The binder covers a mostly helical surface of the bacterial cell filamentation protein Fic, where a hydrophobic patch lies beside several acidic side chains. It is a nanobody of 113 residues.

Target sequence: MLDAVENTSVWTCRKIKAIVGLMEETINNVKAKLPKVYSRELIELLFVQPYCRIVNLVDEGIAKRQTASEYLKKLVSENILKEIEVGREKIYINIRFCEPKKLQDVKLS

Starting binder: EVQLVESGGGVVQPGGSLRLSCVASRIDFGFNLYAWYRQTPGNQRDWLATIFFSGSKRYADSVKGRFTVSRDNAKNTVYLQMNSLRPEDTALYYCRDIRYGYWGQGTLVTVSS

Here is the predicted structure of the unmutated complex.
């Protein structure tokens, strides 16, 4: 049994078994509140990384840049994501997947 | 150490087919997304396709209908089936995992008469 003792991320992340349940809940929530934003692929992307950027949605074929930005903003407005500014970039954190432990560890580069 | 190893590249005539493989090692394969990219000299890597862990797939317009991405979780392997190949498909093809962001070393595909 491997113990993830040392690889604590900036956030406390859920175990994979719990993630499937959280993902299904998020799917239902987004379908209900933001049906035009919803796609399975978007939700999967949000649950494979602790955070994402607009470019991540573009690079995985979810949406073009302007639409991807609109999707992320709408997800923030529904408290599914949290927006954090790091330098000149915006990073979007999946609240249900990870919860911040310490904000000082969010700085990238 | 995590490795993504692409294979299956080679020389093929226009209209031909190739199947690329990407074997992932020392990575938790199942809860992850995988993507294929390609690169020509002097250019940035171009996204081609992504396979999601549910089996859903997204493709760039330039390859839609000709390329099919798939995965075999039991073999820790991602595939790219390339049909109806054209000279402009000549490139170095890369596999990437999306969760951690690792890249393979690439496999060369040459489409020429």
């Amino acid at each position: 049994m491997l113990d993830a003792v040392e690889n604590t991320s900036v956030w406390t992340c859920r175990k994979i078994k719990a993630i499937v349940g959280l993902m299904e809940e998020t799917i239902n929530n987004v379908k209900a509140k933001l049906p035009k934003v919803y796609s399975r692929e978007l939700i999967e992307l949000l649950f494979v990384q602790p955070y994402c950027r607009i470019v991540n949605l573009v690079d995985e074929g979810i949406a073009k840049r302007q639409t991807a930005s609109e999707y992320l903003k709408k997800l923030v407005s529904e408290n599914i994501l949290k927006e954090i500014e790091v330098g000149r970039e915006k990073i979007y954190i999946n609240i249900r997947f990870c919860e911040p432990k310490k904000l000082q560890d969010v700085k990238l580069s | 150490e995590v490795q993504l190893v692409e294979s299956g590249g080679g020389v093929v005539q226009p209209g031909g087919s190739l199947r690329l493989s990407c074997v992932a090692s020392r990575i938790d394969f199942g809860f992850n997304l995988y993507a294929w990219y390609r690169q020509t000299p002097g250019n940035q890597r171009d996204w081609l396709a992504t396979i999601f862990f549910s089996g859903s797939k997204r493709y760039a317009d330039s390859v839609k209908g000709r390329f099919t991405v798939s995965r075999d979780n039991a073999k820790n392997t991602v595939y790219l089936q390339m049909n109806s190949l054209r000279p402009e498909d000549t490139a170095l093809y890369y596999c990437r995992d999306i969760r951690y962001g690792y890249w393979g070393q690439g496999t060369l595909v040459t489409v020429s008469s």

Numbering runs sequentially along each chain, with no antibody scheme. The target's hydrophobic patch includes Ile19, Met23, Leu45, Phe47 and Val48, and its acidic residues include Glu41, Glu44, Asp59 and Glu60. Each step makes substitutions in the binder, starting from the best design so far, and is compared with that design. All structures and binding changes come from computer prediction, not measurement.

## Step 1: Position 52

Problem: Does Phe52Arg loosen the binder's predicted hold on the target?

Solution: Yes, greatly. Phe52, in CDR2, lies against the target's Glu41, Glu44 and Ile62, whereas the arginine variant cannot be placed reliably. A positive charge might seem suited to the glutamates, but the ring's broad nonpolar face probably matters more.

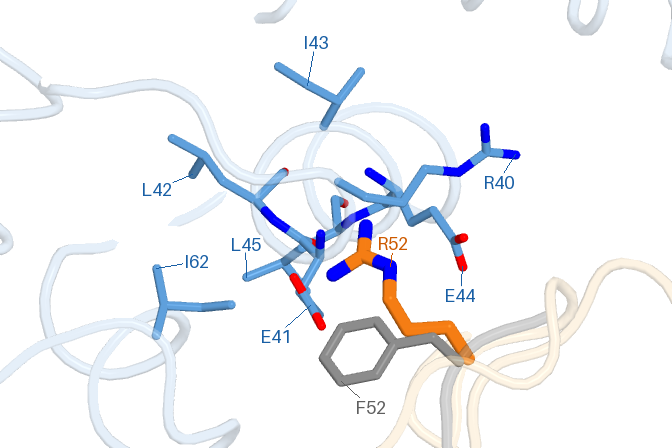
Phe52Arg overlaid on the earlier pose near target Glu41, Glu44 and Ile62, with the old side chain gray, the new one orange and target residues blue. Each close-up shows one of several predicted models, with close polar atoms joined by dashes; the text counts only contacts that most of the models share.

## Step 2: Positions 54, 56 and 99

Problem: What binding outcome is expected from Ser54Thr/Ser56Ala/Arg99Gln?

Solution: Binding is likely much impaired, and no dependable pose emerges. Originally, Ser54 hydrogen-bonds to target Glu44, Ser56 touches Glu41, and Arg99 in CDR3 rests on Val48 and bonds to its backbone. The loss cannot be assigned to any one substitution.

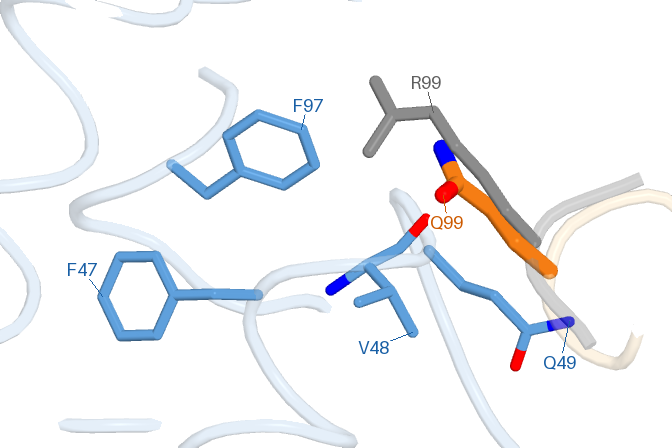
Arg99Gln overlaid on the earlier pose near target Phe47, Val48 and Gln49.

## Step 3: Position 54

Problem: Does Ser54Ile favor or disfavor binding?

Solution: It is predicted to disfavor it strongly. Ser54 bonds to target Glu44 through both backbone and side chain, while the variant has no clear placement. Branched isoleucine may crowd this part of CDR2, as threonine may in step 2.

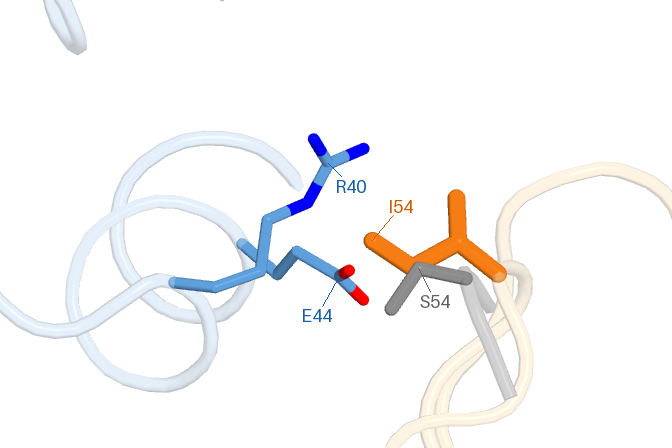
Ser54Ile overlaid on the earlier pose near target Arg40 and Glu44.

## Step 4: Position 58

Problem: What would you expect Arg58Tyr to do to binding strength?

Solution: Probably weaken it greatly. Arg58, in CDR2, forms a salt bridge with target Glu41 and a hydrogen bond to the Gly61 backbone. Tyrosine cannot supply that charge, which may explain why the model finds no convincing complex.

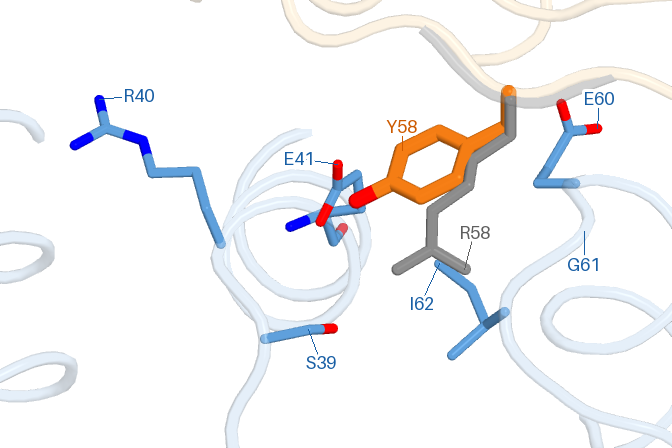
Arg58Tyr overlaid on the earlier pose near target Glu41, Gly61 and Ile62.

## Step 5: Position 53

Problem: Does Phe53Tyr reduce the binder's grip?

Solution: Yes, the predicted grip falls sharply and the pose becomes uncertain. Phe53, in CDR2, nestles against target Met23, Glu44 and Val48, with its backbone bonded to Glu44. The added hydroxyl may be too bulky or polar for this spot.

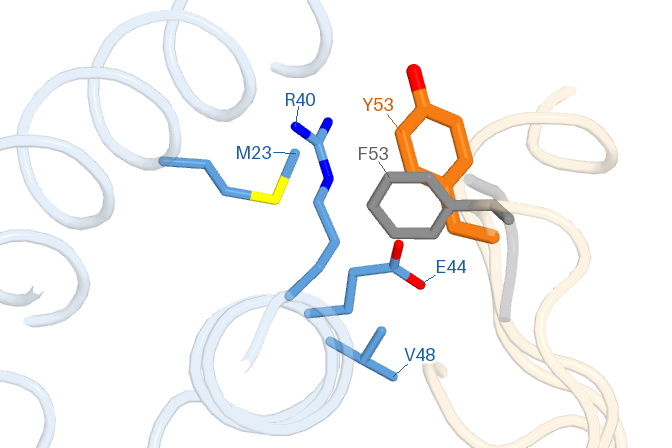
Phe53Tyr near target Met23, Glu44 and Val48.

## Step 6: Position 53

Problem: How is Phe53Met expected to compare with the best design so far?

Solution: Binding is likely improved, and Met53 is carried forward. It keeps the same target partners, Met23, Glu44 and Val48, and the backbone bond, so the contacts alone do not explain the gain. A flexible nonpolar chain may fit more easily than a rigid ring.

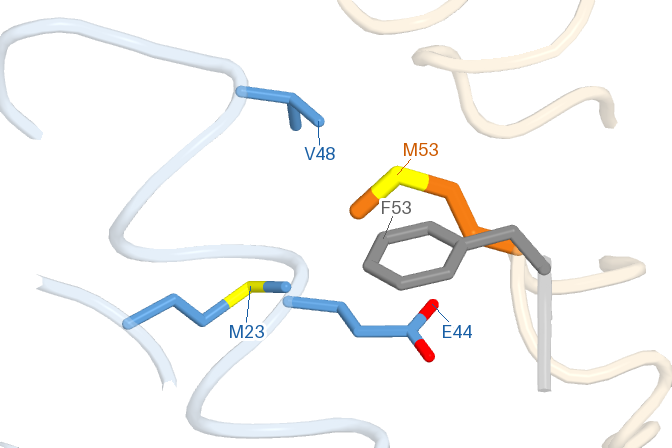
Phe53Met near target Met23, Glu44 and Val48.

## Step 7: Position 56

Problem: Is Ser56Thr favorable or unfavorable for binding?

Solution: Neither, by prediction, so Ser56 stays. In the Met53 design, this CDR2 serine touches and hydrogen-bonds to target Glu41, and threonine, which retains a hydroxyl, does the same. Binder Ser54 gains a contact with target Arg40, without evident benefit.

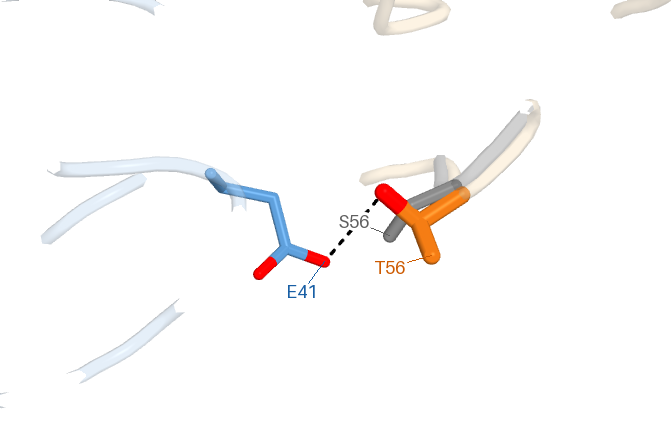
Ser56Thr beside target Glu41.

## Step 8: Positions 53, 54 and 58

Problem: What, if anything, should Met53Arg/Ser54Gly/Arg58Thr do to binding?

Solution: Probably weaken it severely, with no trustworthy pose. The substitutions put a charge where Met53 meets target Met23 and Val48, remove the hydroxyl bonded to Glu44, and give up the Glu41 salt bridge. Any of these could contribute.

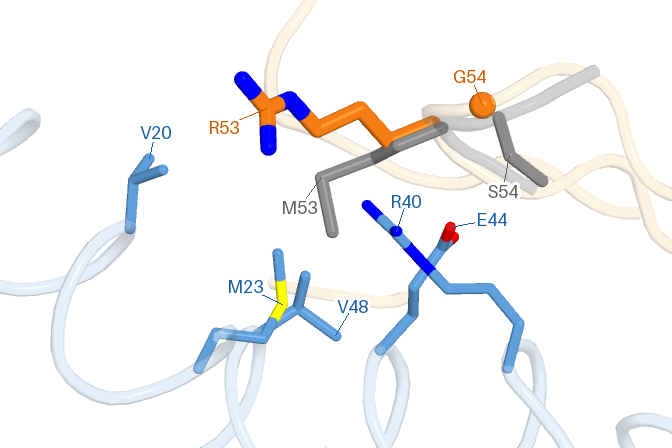
Met53Arg and Ser54Gly overlaid on the earlier pose near target Met23, Glu44 and Val48.

## Step 9: Positions 52, 56 and 58

Problem: Does Phe52Asp/Ser56Asp/Arg58Met lessen the hold on the target?

Solution: Yes, the modelled hold is far weaker, and the binder's position is unresolved. All three original residues contact target Glu41. Adding two negative charges there while removing a positive one plausibly causes repulsion, though the individual effects are unknown.

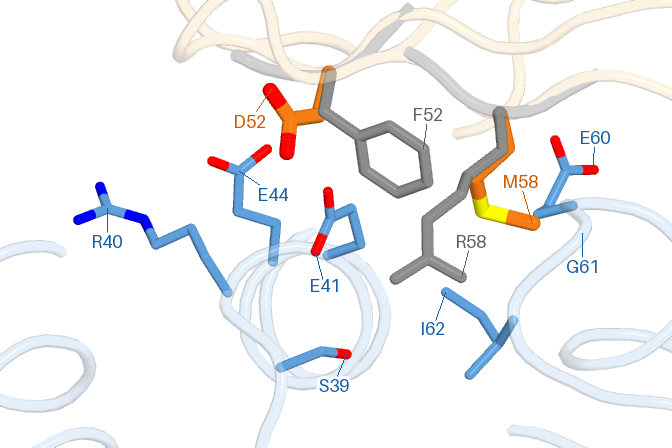
Arg58Met and Phe52Asp overlaid on the earlier pose near target Glu41, Glu44 and Ile62.

## Step 10: Position 31

Problem: What is the expected result of Phe31His?

Solution: Binding is likely much poorer. Phe31, in CDR1, sits among target Ile19, Val20, Phe47 and Val48, while the histidine variant cannot be positioned with confidence. A smaller, more polar ring presumably suits this oily patch badly.

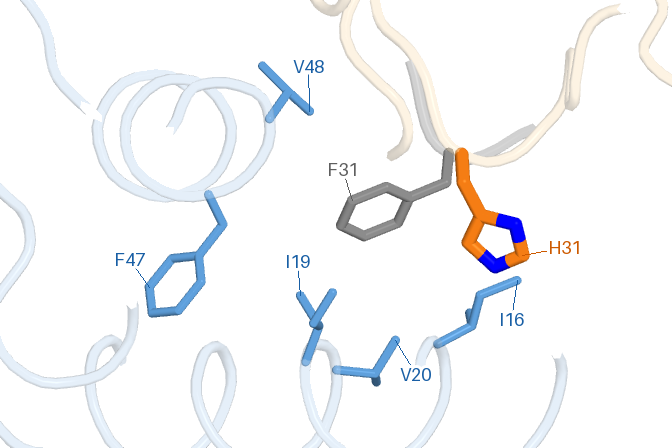
Phe31His overlaid on the earlier pose near target Ile19, Val20, Phe47 and Val48.

## Step 11: Position 50

Problem: Does Thr50Lys help or hinder binding?

Solution: It is predicted to hinder it. In CDR2, lysine trades threonine's hydrogen bond to target Glu60 for a salt bridge, and binder Arg99 gains a bond to the target's Phe47 backbone. However, binder Leu33 loses target Leu45, and framework Trp47 loses its contact and backbone bond with Asp59. The longer side chain seems to disturb its neighbors.

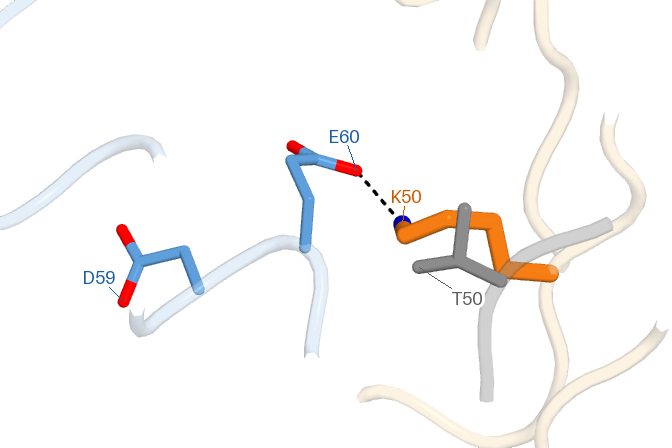
Thr50Lys near target Asp59 and Glu60.

## Step 12: Position 58

Problem: How would you expect Arg58His to affect binding strength?

Solution: It probably weakens it greatly, leaving no credible pose. In the best design so far, Arg58 pairs with target Glu41 and bonds to the backbones of Gly61 and Ile62. Histidine is shorter and mostly neutral, so this result, like tyrosine's, suggests a need for arginine's reach and charge.

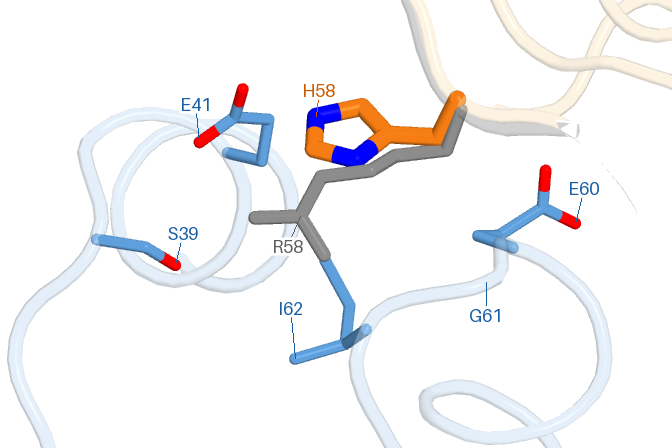
Arg58His overlaid on the earlier pose near target Glu41, Gly61 and Ile62.

## Step 13: Position 50

Problem: Does Thr50Asp weaken the binder's hold?

Solution: Yes, the predicted hold drops steeply. The binder adopts a different pose, in which Asp50 only grazes target Val86 and threonine's bond to Glu60 is gone. Repulsion between aspartate and Glu60 is a likely cause.

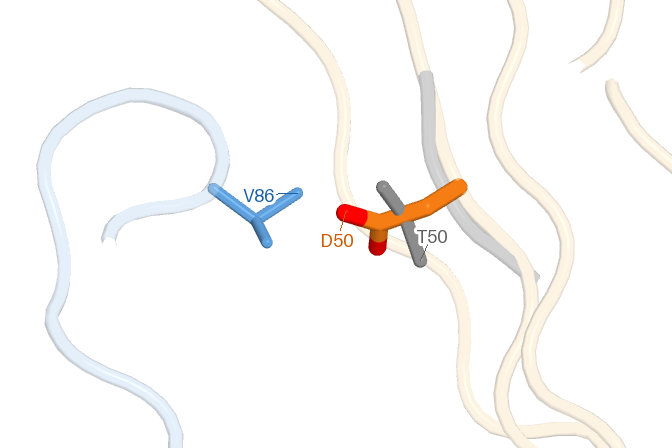
Thr50Asp near target Val86, with the old binder overlaid on the new pose.

## Step 14: Position 98

Problem: What binding outcome is expected from Ile98Thr?

Solution: Binding is likely improved, and Thr98 is carried forward. In CDR3, isoleucine touches target Glu60 and makes a backbone bond to Gln49. Threonine lacks that bond here, but contacts Val48, Gln49 and Glu60 and hydrogen-bonds to Glu60. A small hydroxyl-bearing residue probably suits the carboxylate better than a hydrocarbon does.

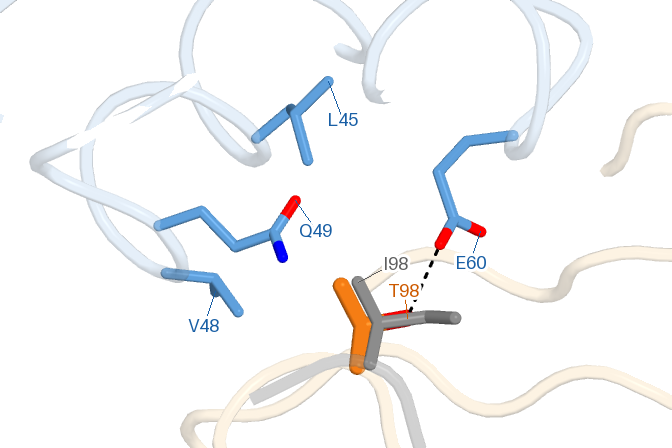
Ile98Thr near target Val48, Gln49 and Glu60.

## Step 15: Positions 33, 50 and 99

Problem: Does Leu33Arg/Thr50Tyr/Arg99Tyr favor or disfavor binding?

Solution: It is predicted to disfavor it heavily, and no reliable complex forms in the model. Beforehand, Leu33 in CDR1 lies on target Leu45 and Val48, Thr50 bonds to Glu60, and Arg99 touches Val48. A buried charge at 33 or crowding at 50 could be responsible, but neither is isolated.

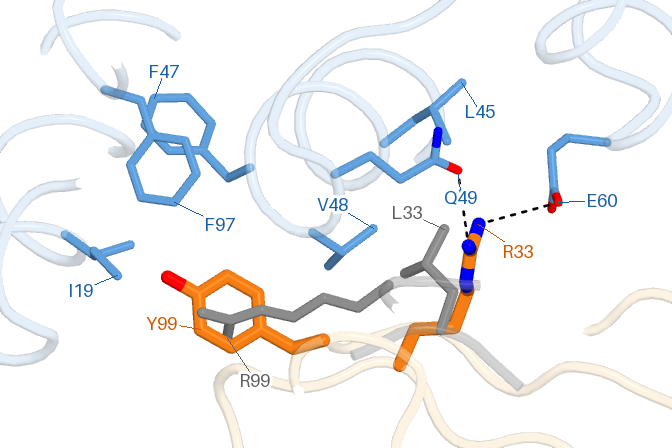
Leu33Arg and Arg99Tyr near target Leu45, Phe47 and Val48.

## Step 16: Positions 54, 56 and 100

Problem: What would you expect Ser54Ala/Ser56Thr/Tyr100Phe to do to binding?

Solution: Probably strengthen it, and all three are carried forward. Ala54 loses the side-chain bond to target Glu44 but keeps the backbone bond and the Arg40 contact. Thr56 preserves the bond to Glu41, and CDR3 position 100 has no consistent target contact before or after. Binder Thr98 regains the backbone bond to Gln49. No single substitution can be credited, though the hydroxyl at 54 appears dispensable.

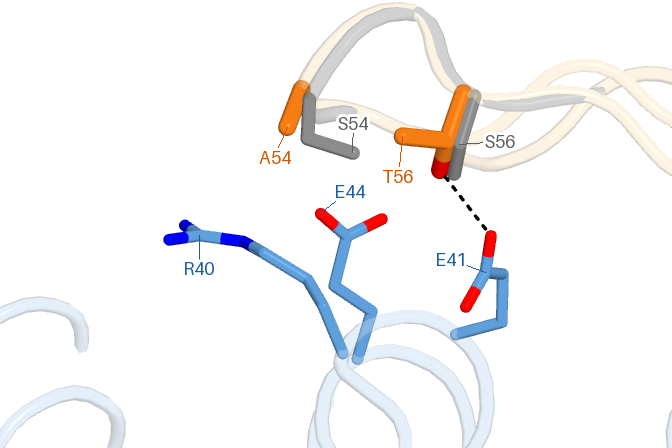
Ser54Ala and Ser56Thr near target Arg40, Glu41 and Glu44.

## Step 17: Positions 31, 35 and 52

Problem: Does Phe31Tyr/Ala35Tyr/Phe52Tyr reduce how well the binder holds on?

Solution: Yes, the predicted hold is much reduced, and the pose shifts. Residue 31 moves from target Ile19 and Phe47 to Ile16 and Val20. Tyr35, replacing a CDR1 alanine that scarcely reaches target Glu60, bonds to it, as do Tyr52 and Arg58. Meanwhile, residue 52 loses target Ile62, Leu33 loses Leu45, and Trp47 loses Glu60 and its bond to the Asp59 backbone. The new bonds apparently do not repay the disturbed packing.

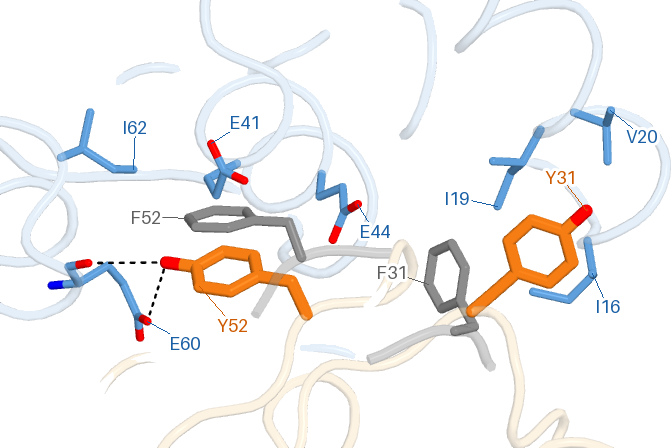
Phe52Tyr and Phe31Tyr near target Ile16, Ile19, Val20, Glu60 and Ile62.

## What the target wants

The best design overall comes from step 16 and carries Phe53Met/Ser54Ala/Ser56Thr/Ile98Thr/Tyr100Phe. Its interface is modelled with confidence, and its predicted binding is far better than the starting binder's.

Final binder: EVQLVESGGGVVQPGGSLRLSCVASRIDFGFNLYAWYRQTPGNQRDWLATIFMAGTKRYADSVKGRFTVSRDNAKNTVYLQMNSLRPEDTALYYCRDTRFGYWGQGTLVTVSS

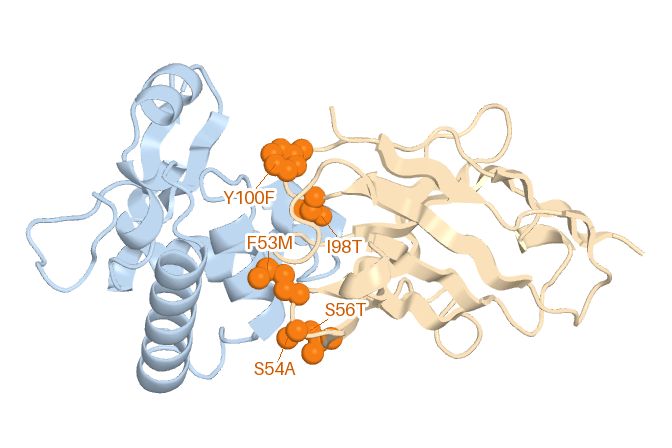
The whole final complex, with the target pale blue, the binder pale orange and side chains that differ from the start as orange spheres.

The predictions favor nonpolar side chains on the target's hydrophobic patch: Phe31 on Ile19 and Phe47, and Leu33 on Leu45 and Val48. They also retain Phe52 against target Glu41, Glu44 and Ile62, and Trp47 against Asp59 through Gly61. Position 53 does best with flexible methionine and 54 with a small residue, both bonding to target Glu44 through their backbones.

Around the target's acids, the predictions favor Arg58 and a serine or threonine at 56 for Glu41, and threonines at 50 and 98 for Glu60. They argue against acidic residues facing these glutamates, polar rings at 31 or 53, bulk at 54, and rings in place of Arg58. Positive charge is no general remedy: arginine at 52 and lysine at 50 both lower predicted binding, even with a glutamate close by.